# A minibinder on the strands of an archaeal protein

A tryptophan sits at one end of this binding site, followed by a strand and a loop rich in hydrophobic residues. The target is a UDP-3-O-[3-hydroxymyristoyl] glucosamine N-acyltransferase non-repeat region domain-containing protein from a Thermoproteota archaeon, and the binder has 70 residues. Every structure and every change in binding here is computed, not measured.

Target sequence: MTFTNDMYPRAVSDSWEICKTLVKKGASIGANATIICNTTLGEYCMIGSGAVVTRDVPAHGLVVGNPARLVGYVCKCGQPLKDEISRDDKSIKMQCSKCNNETVISIKK

Starting binder: QHFSFQFLNFPASNAEVEIERSRKDGKIKAKVKLDDDDKPTKEAELTMDEKEGVGDIRVDPNLSVRFEVH

Co-folded model of the target and the binder:
């Protein structure tokens, strides 16, 4: 470690604090839902009415409440997903009982 | 301090909300951008004084975003 003799701040900057929230394709946001900045709403997720989202929502995730909690998954058509086709340590494949589309749900450690 | 958003109406396309805050000036700049594969990108921007606490931005007839400063 090299010692340096620095007696004053090197820079004073005009700081702009920046935060971004990304609402991905197909995300459905219920009336009066609140989204905290620095979050990503995953594709085709569903945010319940009046929910307060404080964390990222996974794709196809259904979240409700304050703070919003993940309570299930939905098809791109909006139907709750209940029928599991297969699973491995990283994902679950589900089939919609209404439209028969297959949806891959990511499971992260 | 942090920010929160309330979407009053919801579009079927990607939306990006960006907030910039200047400590020096006490100003907030909020930008909302809608990106739809089949339509031109729509954008709106609002600059407001931080002490106002709440602001609204309308991107199109079907999308308004309300900001709150906490």
């Amino acid at each position: 470690m090299t010692f340096t003799n620095d007696m004053y701040p090197r820079a004073v900057s005009d700081s702009w604090e920046i935060c971004k929230t990304l609402v991905k394709k197909g995300a459905s946001i219920g009336a009066n839902a609140t989204i905290i900045c620095n979050t990503t709403l995953g594709e085709y997720c569903m945010i319940g009415s009046g929910a307060v989202v404080t964390r990222d929502v996974p794709a196809h995730g259904l979240v409700v409440g304050n703070p919003a909690r993940l309570v299930g998954y939905v098809c791109k058509c909006g139907q709750p997903l209940k029928d599991e086709i297969s699973r491995d340590d990283k994902s679950i494949k589900m089939q919609c009982s209404k439209c028969n589309n297959e949806t891959v749900i990511s499971i992260k450690k | 301090q942090h920010f929160s958003f309330q979407f009053l109406n919801f579009p079927a396309s990607n939306a990006e909300v960006e907030i910039e805050r200047s400590r020096k000036d006490g100003k907030i700049k909020a930008k909302v951008k809608l990106d739809d594969d089949d339509k031109p990108t729509k954008e709106a921007e609002l600059t407001m004084d931080e002490k106002e606490g709440v602001g609204d931005i309308r991107v199109d007839p079907n999308l308004s975003v309300r900001f709150e400063v906490h």

The binder's first strand makes backbone hydrogen bonds with target I35 and C37. Its second runs alongside target E17 to V23 and ends near the tryptophan, W16. Mutations are always in the binder, and each mutant is compared with the working design, the best one so far.

## The loop and the second strand

Q: Is it true that F3T, F10L and A12G together would leave predicted binding unaffected?

A: Yes, essentially unaffected, and the starting design stays. T3 gives up the contacts F3 has with target C19 and C37. F10 covers target V23, A27, S28 and I29, whereas L10 reaches only V23, and position 12 still just grazes the target. The pose shifts, but the contacts do not explain why these losses cost so little.

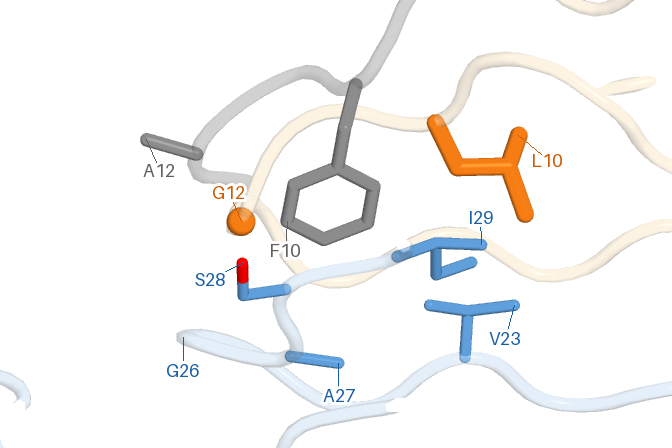
F10L and A12G near target V23 and G26 to I29, with old side chains gray, new ones orange and target residues blue. Only one of the repeated predictions is pictured each time, with dashes for its possible hydrogen bonds; the text goes by what most predictions agree on, which may be fewer bonds.

Q: Say we engineer E16L into the binder. Gain, loss, or no real change in predicted binding?

A: No real change, so it is not kept. Glutamate and leucine both only brush target K20 and T21, probably too lightly for charge or hydrophobicity to matter much.

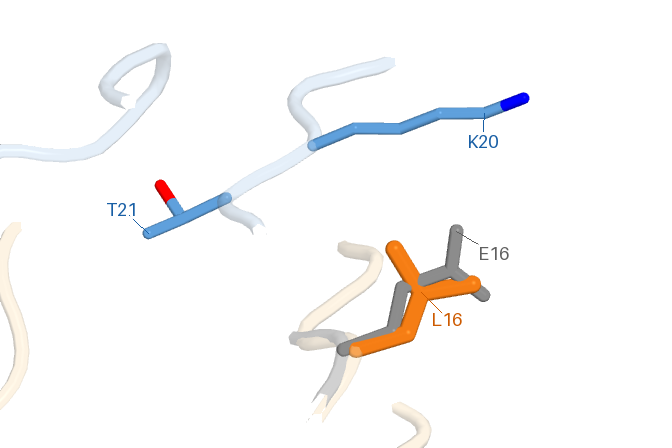
E16L beside target K20 and T21.

Q: Does combining N14E, S22N and K27L reduce predicted binding?

A: No, it increases it, and this becomes the working design. N14 touches target K24 and K25 and hydrogen-bonds to the K25 backbone; E14 instead lies against L22 and K24, where a negative charge may suit the lysine. N22 stays on target W16, while L27 has no lasting contact. Binder R21 also gains a salt bridge with target E17. No single mutation can take the credit.

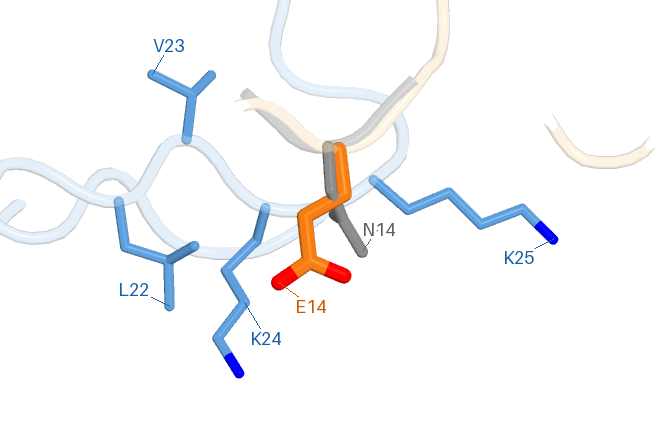
N14E with target L22, V23, K24 and K25.

## Near target C19 and W16

Q: Would a mutant with F3L, F5W and R21K be expected to bind less well than the working design?

A: Yes, much weaker binding is predicted, and the mutant cannot be placed reliably on the target. In the working design, F3 rests on target C19, F5 fits among T21, I35 and C37, and R21 pairs with E17. Tryptophan may be too large for position 5, but the cause is uncertain.

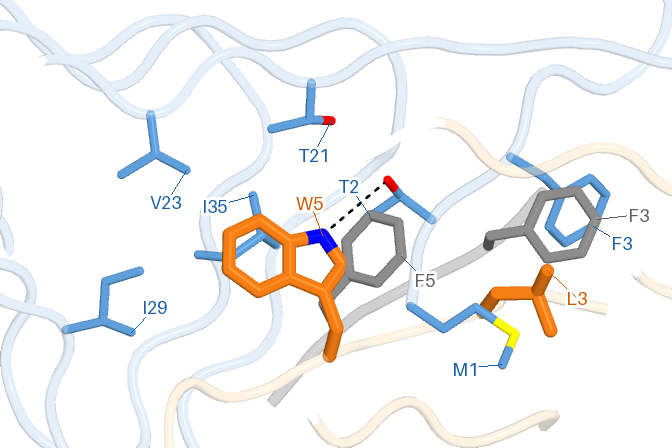
F5W and F3L, with target residues including T21, V23, I29 and I35.

Q: Does E20R leave the binder's predicted affinity intact?

A: No, it actually increases greatly, and E20R is carried forward. Both side chains lie across target W16 and I18, so the contacts alone do not explain the gain. A positive group can interact favorably with an aromatic ring, and target E17 is nearby, so reversing the charge plausibly helps.

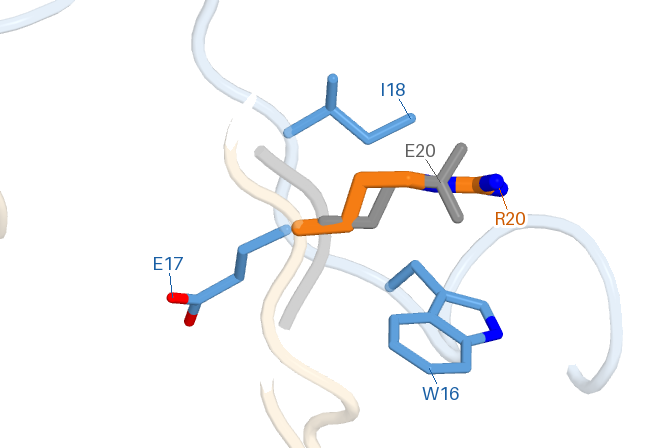
E20R with target W16, E17 and I18.

Q: Is it true that I19W would leave predicted binding unaffected?

A: No, it would drop sharply. Binder W19 keeps the backbone hydrogen bond to target C19 and adds contact with C19 and C37. However, binder Q6 loses its packing with target T34, and binder A15 with V23. The large ring may disturb the fit of both strands, so added contact is no guarantee of improvement.

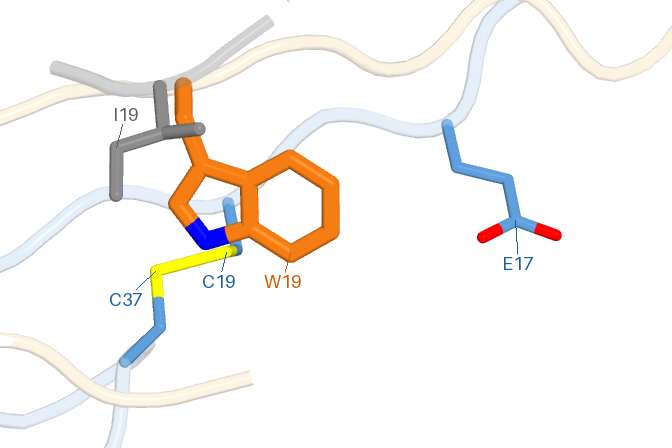
I19W with target E17, C19 and C37.

## Around target V23 and K24

Q: Say we introduce A15V, D25L and I57V. Gain, loss, or no real change in predicted binding?

A: A large loss, with no trustworthy bound arrangement. Of the original residues, only A15 consistently touches the target, through backbone bonding and packing with V23. A branched valine may crowd that spot, although the other mutations could harm the binder's own fold.

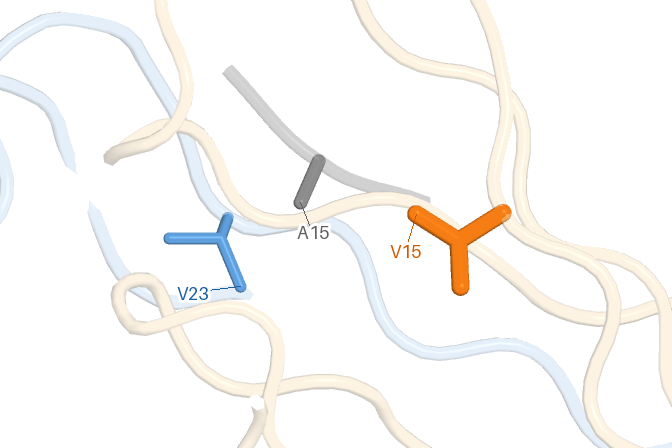
A15V beside target V23, with the mutant laid onto the earlier design's pose.

Q: Does combining F3M, F10S and E14W reduce predicted binding?

A: Yes, greatly. M3 keeps the backbone bond to target C37 but leaves C19. The small, polar S10 abandons target V23 and I29, and W14 touches L22 in place of K24. Lost hydrophobic cover is a possible cause, though the earlier mutant with T3 and L10 tolerates losing some of it.

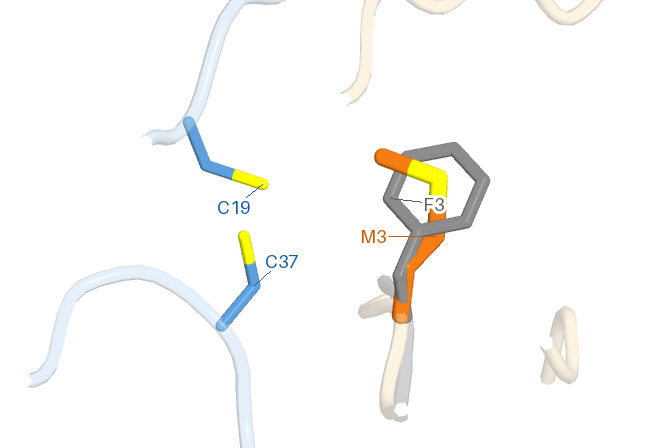
F3M with target C19 and C37.

Q: Would the mutant with E14N and N22S be expected to bind less well than the working design?

A: Yes, far weaker binding is predicted. N14 trades contact with target K24 for a hydrogen bond to the K25 backbone, and S22 still touches W16. The salt bridge from binder R21 to target E17 disappears. Since this undoes two of three mutations adopted together, at least one of E14 and N22 appears to matter.

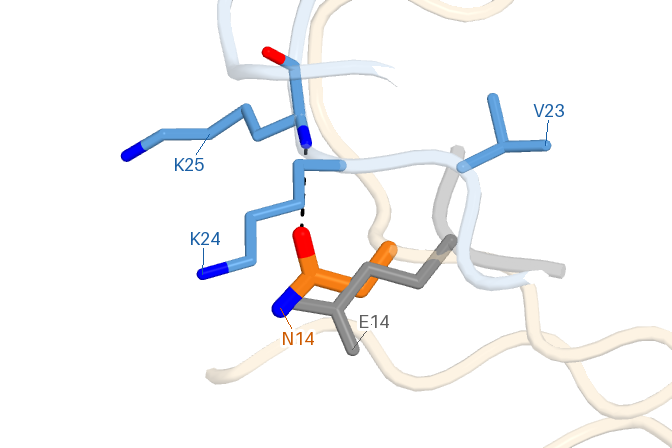
E14N with target V23, K24 and K25.

Q: Does A15L leave predicted affinity intact?

A: No, it drops. Leucine keeps both the backbone bond and the packing with target V23, but binder E14 moves from target K24 to L22, and binder Q6 loses contacts with N32 and T34. Together with the A15V mutant, this suggests that position 15 has little spare room.

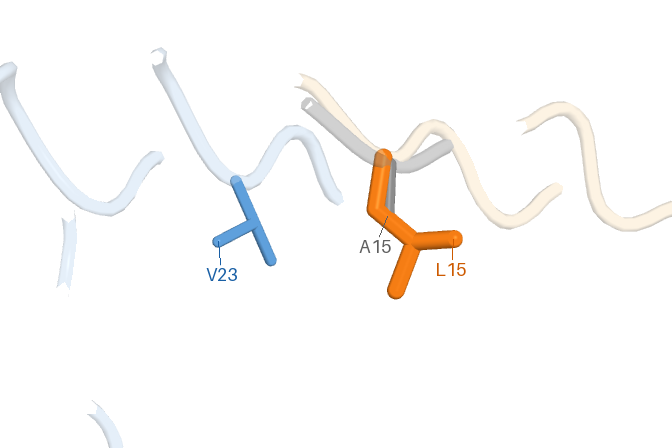
A15L beside target V23.

## The two ends of the second strand

Q: Is it true that E14Q, R20E and L27R together would leave predicted binding unaffected?

A: No, it would drop. The neutral Q14 only skims target V23 to K25, E20 still lies across W16 and I18, and R27 makes fuller contact with W16 than leucine does. R20E is a likely contributor, since it reverses a mutation that helps on its own.

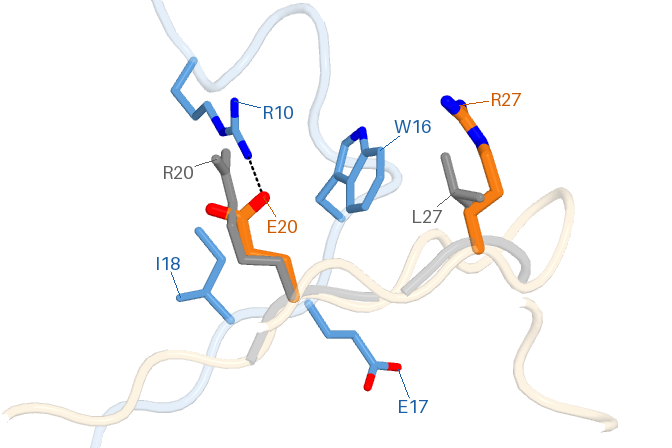
R20E and L27R with target R10, W16, E17 and I18.

Q: Say we make F3Y and R23H. Gain, loss, or no real change in predicted binding?

A: A large loss. Y3 preserves the contacts of F3 with target C19 and C37. R23 forms a salt bridge with target E17 and a hydrogen bond to the D14 backbone. The shorter, mostly neutral histidine loses both, though it still hydrogen-bonds to E17 and the S15 backbone. That makes R23H the likelier cause.

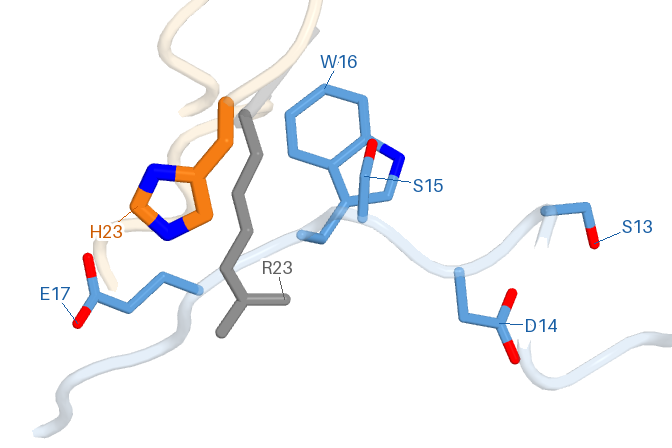
R23H with target S13 to E17.

Q: Does combining E14D and E18K reduce predicted binding?

A: Yes, greatly. Yet D14 stays on target K24, adding a salt bridge to it and a hydrogen bond to the K25 backbone, and K18 touches target I18 as E18 does. The contacts do not explain the loss, though a lysine at 18 might be repelled by nearby target K20.

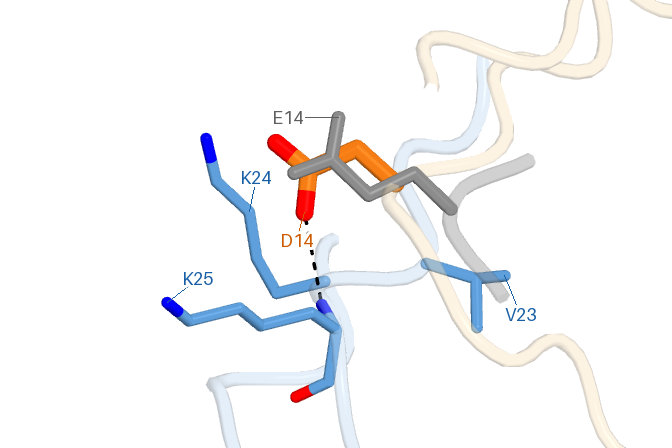
E14D with target V23, K24 and K25.

## Along both paired strands

Q: Would a mutant with F5S, A12L and I19L be expected to bind less well than the working design?

A: Yes, much weaker binding is predicted. Serine loses the contacts of F5 with target T21, I35 and C37, including the backbone bond, and merely grazes A33. L12 hardly meets the target, and L19 keeps its backbone bond to C19. The pose shifts, plausibly because the first strand has lost a hydrophobic anchor.

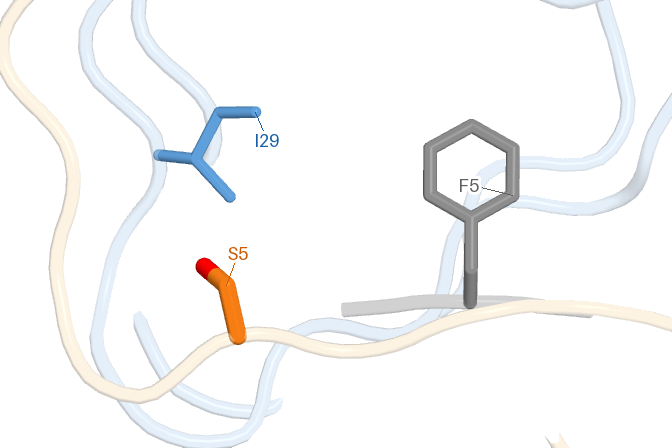
F5S near target I29, with the old binder laid onto the new pose.

Q: Do R20K and R21M leave predicted affinity intact?

A: Yes, it is essentially intact, and the working design stays. K20 covers target W16 and I18 as arginine does, consistent with a preference for positive charge there. M21 keeps the backbone bond to target E17 without the salt bridge, so that bridge appears dispensable here.

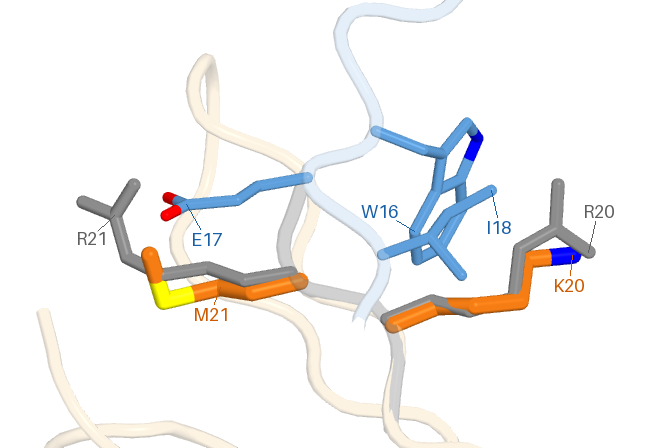
R20K and R21M with target W16, E17 and I18.

Q: Is it true that Q6E, E18P and R21K together would leave predicted binding unaffected?

A: No, it would drop sharply, and no dependable pose emerges. In the working design, Q6 hydrogen-bonds to target N32 and T34, E18 touches I18, and R21 pairs with E17. Proline lacks a backbone NH and fits strands poorly, so E18P is a natural suspect, but it is not tested alone.

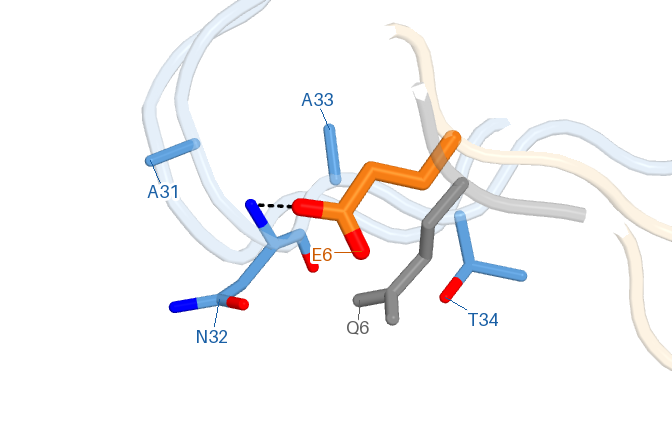
Q6E with target A31, N32, A33 and T34.

Q: Say we engineer in S4W and N22I. Gain, loss, or no real change in predicted binding?

A: A large loss. W4 adds target T34 to the I36 contact that serine makes. At the other end, I22 only brushes target W16, and binder K29 loses it too. Uncovering the tryptophan may be the cost, although bulk at position 4 could also contribute.

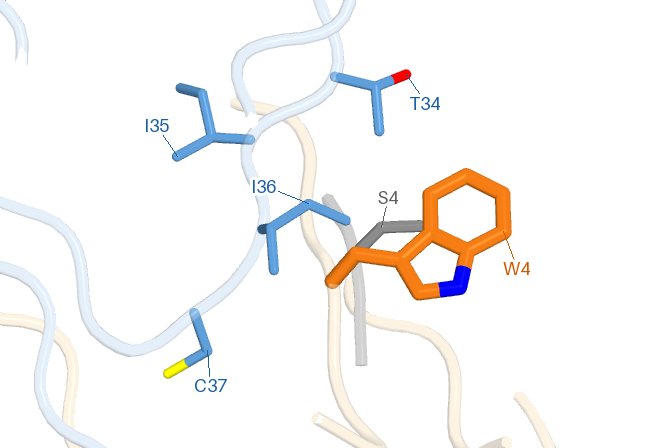
S4W with target T34, I35, I36 and C37.

Q: Does combining F3Y and F5L reduce predicted binding?

A: No, it increases it, and both are kept. Y3 retains the backbone bond to target C37 and now lies against both C19 and C37. L5 keeps all the contacts of F5 with target T21, I35 and C37, so an aromatic ring seems unnecessary there. The pair may simply fit together better, even though binder S4 loses target I36 and binder Q6 loses its hydrogen bonds.

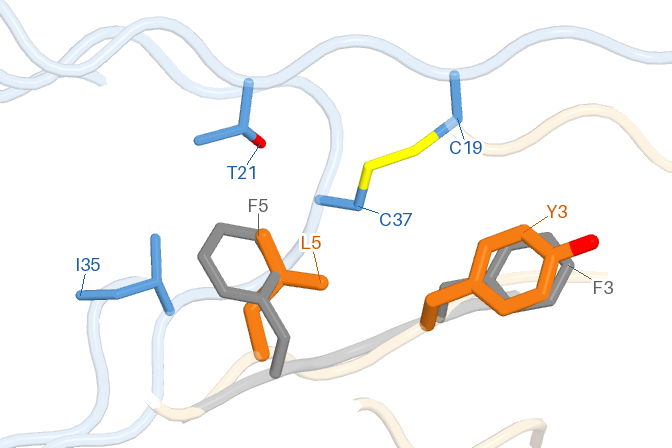
F5L and F3Y with target C19, T21, I35 and C37.

## The whole interface

This last mutant is the best design overall. It carries F3Y, F5L, N14E, E20R, S22N and K27L, has a confidently modelled interface, and is predicted to bind far better than the start.

Final binder: QHYSLQFLNFPASEAEVEIRRNRKDGLIKAKVKLDDDDKPTKEAELTMDEKEGVGDIRVDPNLSVRFEVH

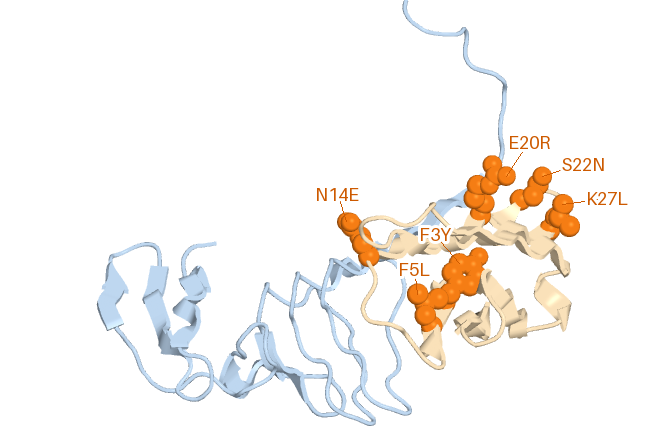
The final complex, with the target pale blue, the binder pale orange and side chains that differ from the start as orange spheres.

The predictions favor a binder that pairs two strands with the target: binder positions 15, 17, 19, 21 and 23 along target V23 to S15, and positions 3 and 5 against target C37 and I35. Over target C19, T21, I35 and C37, they favor tyrosine at 3 together with leucine at 5. Phenylalanines at 7 and 10 cover target V23 and I29, though leucine at 10 is tolerated in one combination.

The clearest preference is for a long, positive side chain at binder position 20, across target W16 and I18. Less certainly, the predictions favor arginine at 23 for target E17, and glutamate at 14 with asparagine at 22, beside target K24 and W16 respectively.

They argue against enlarging binder A15, putting tryptophan at 19 or placing glutamate at 20. Serine or tryptophan at 5 and proline at 18 also look risky, although each appears only alongside other mutations.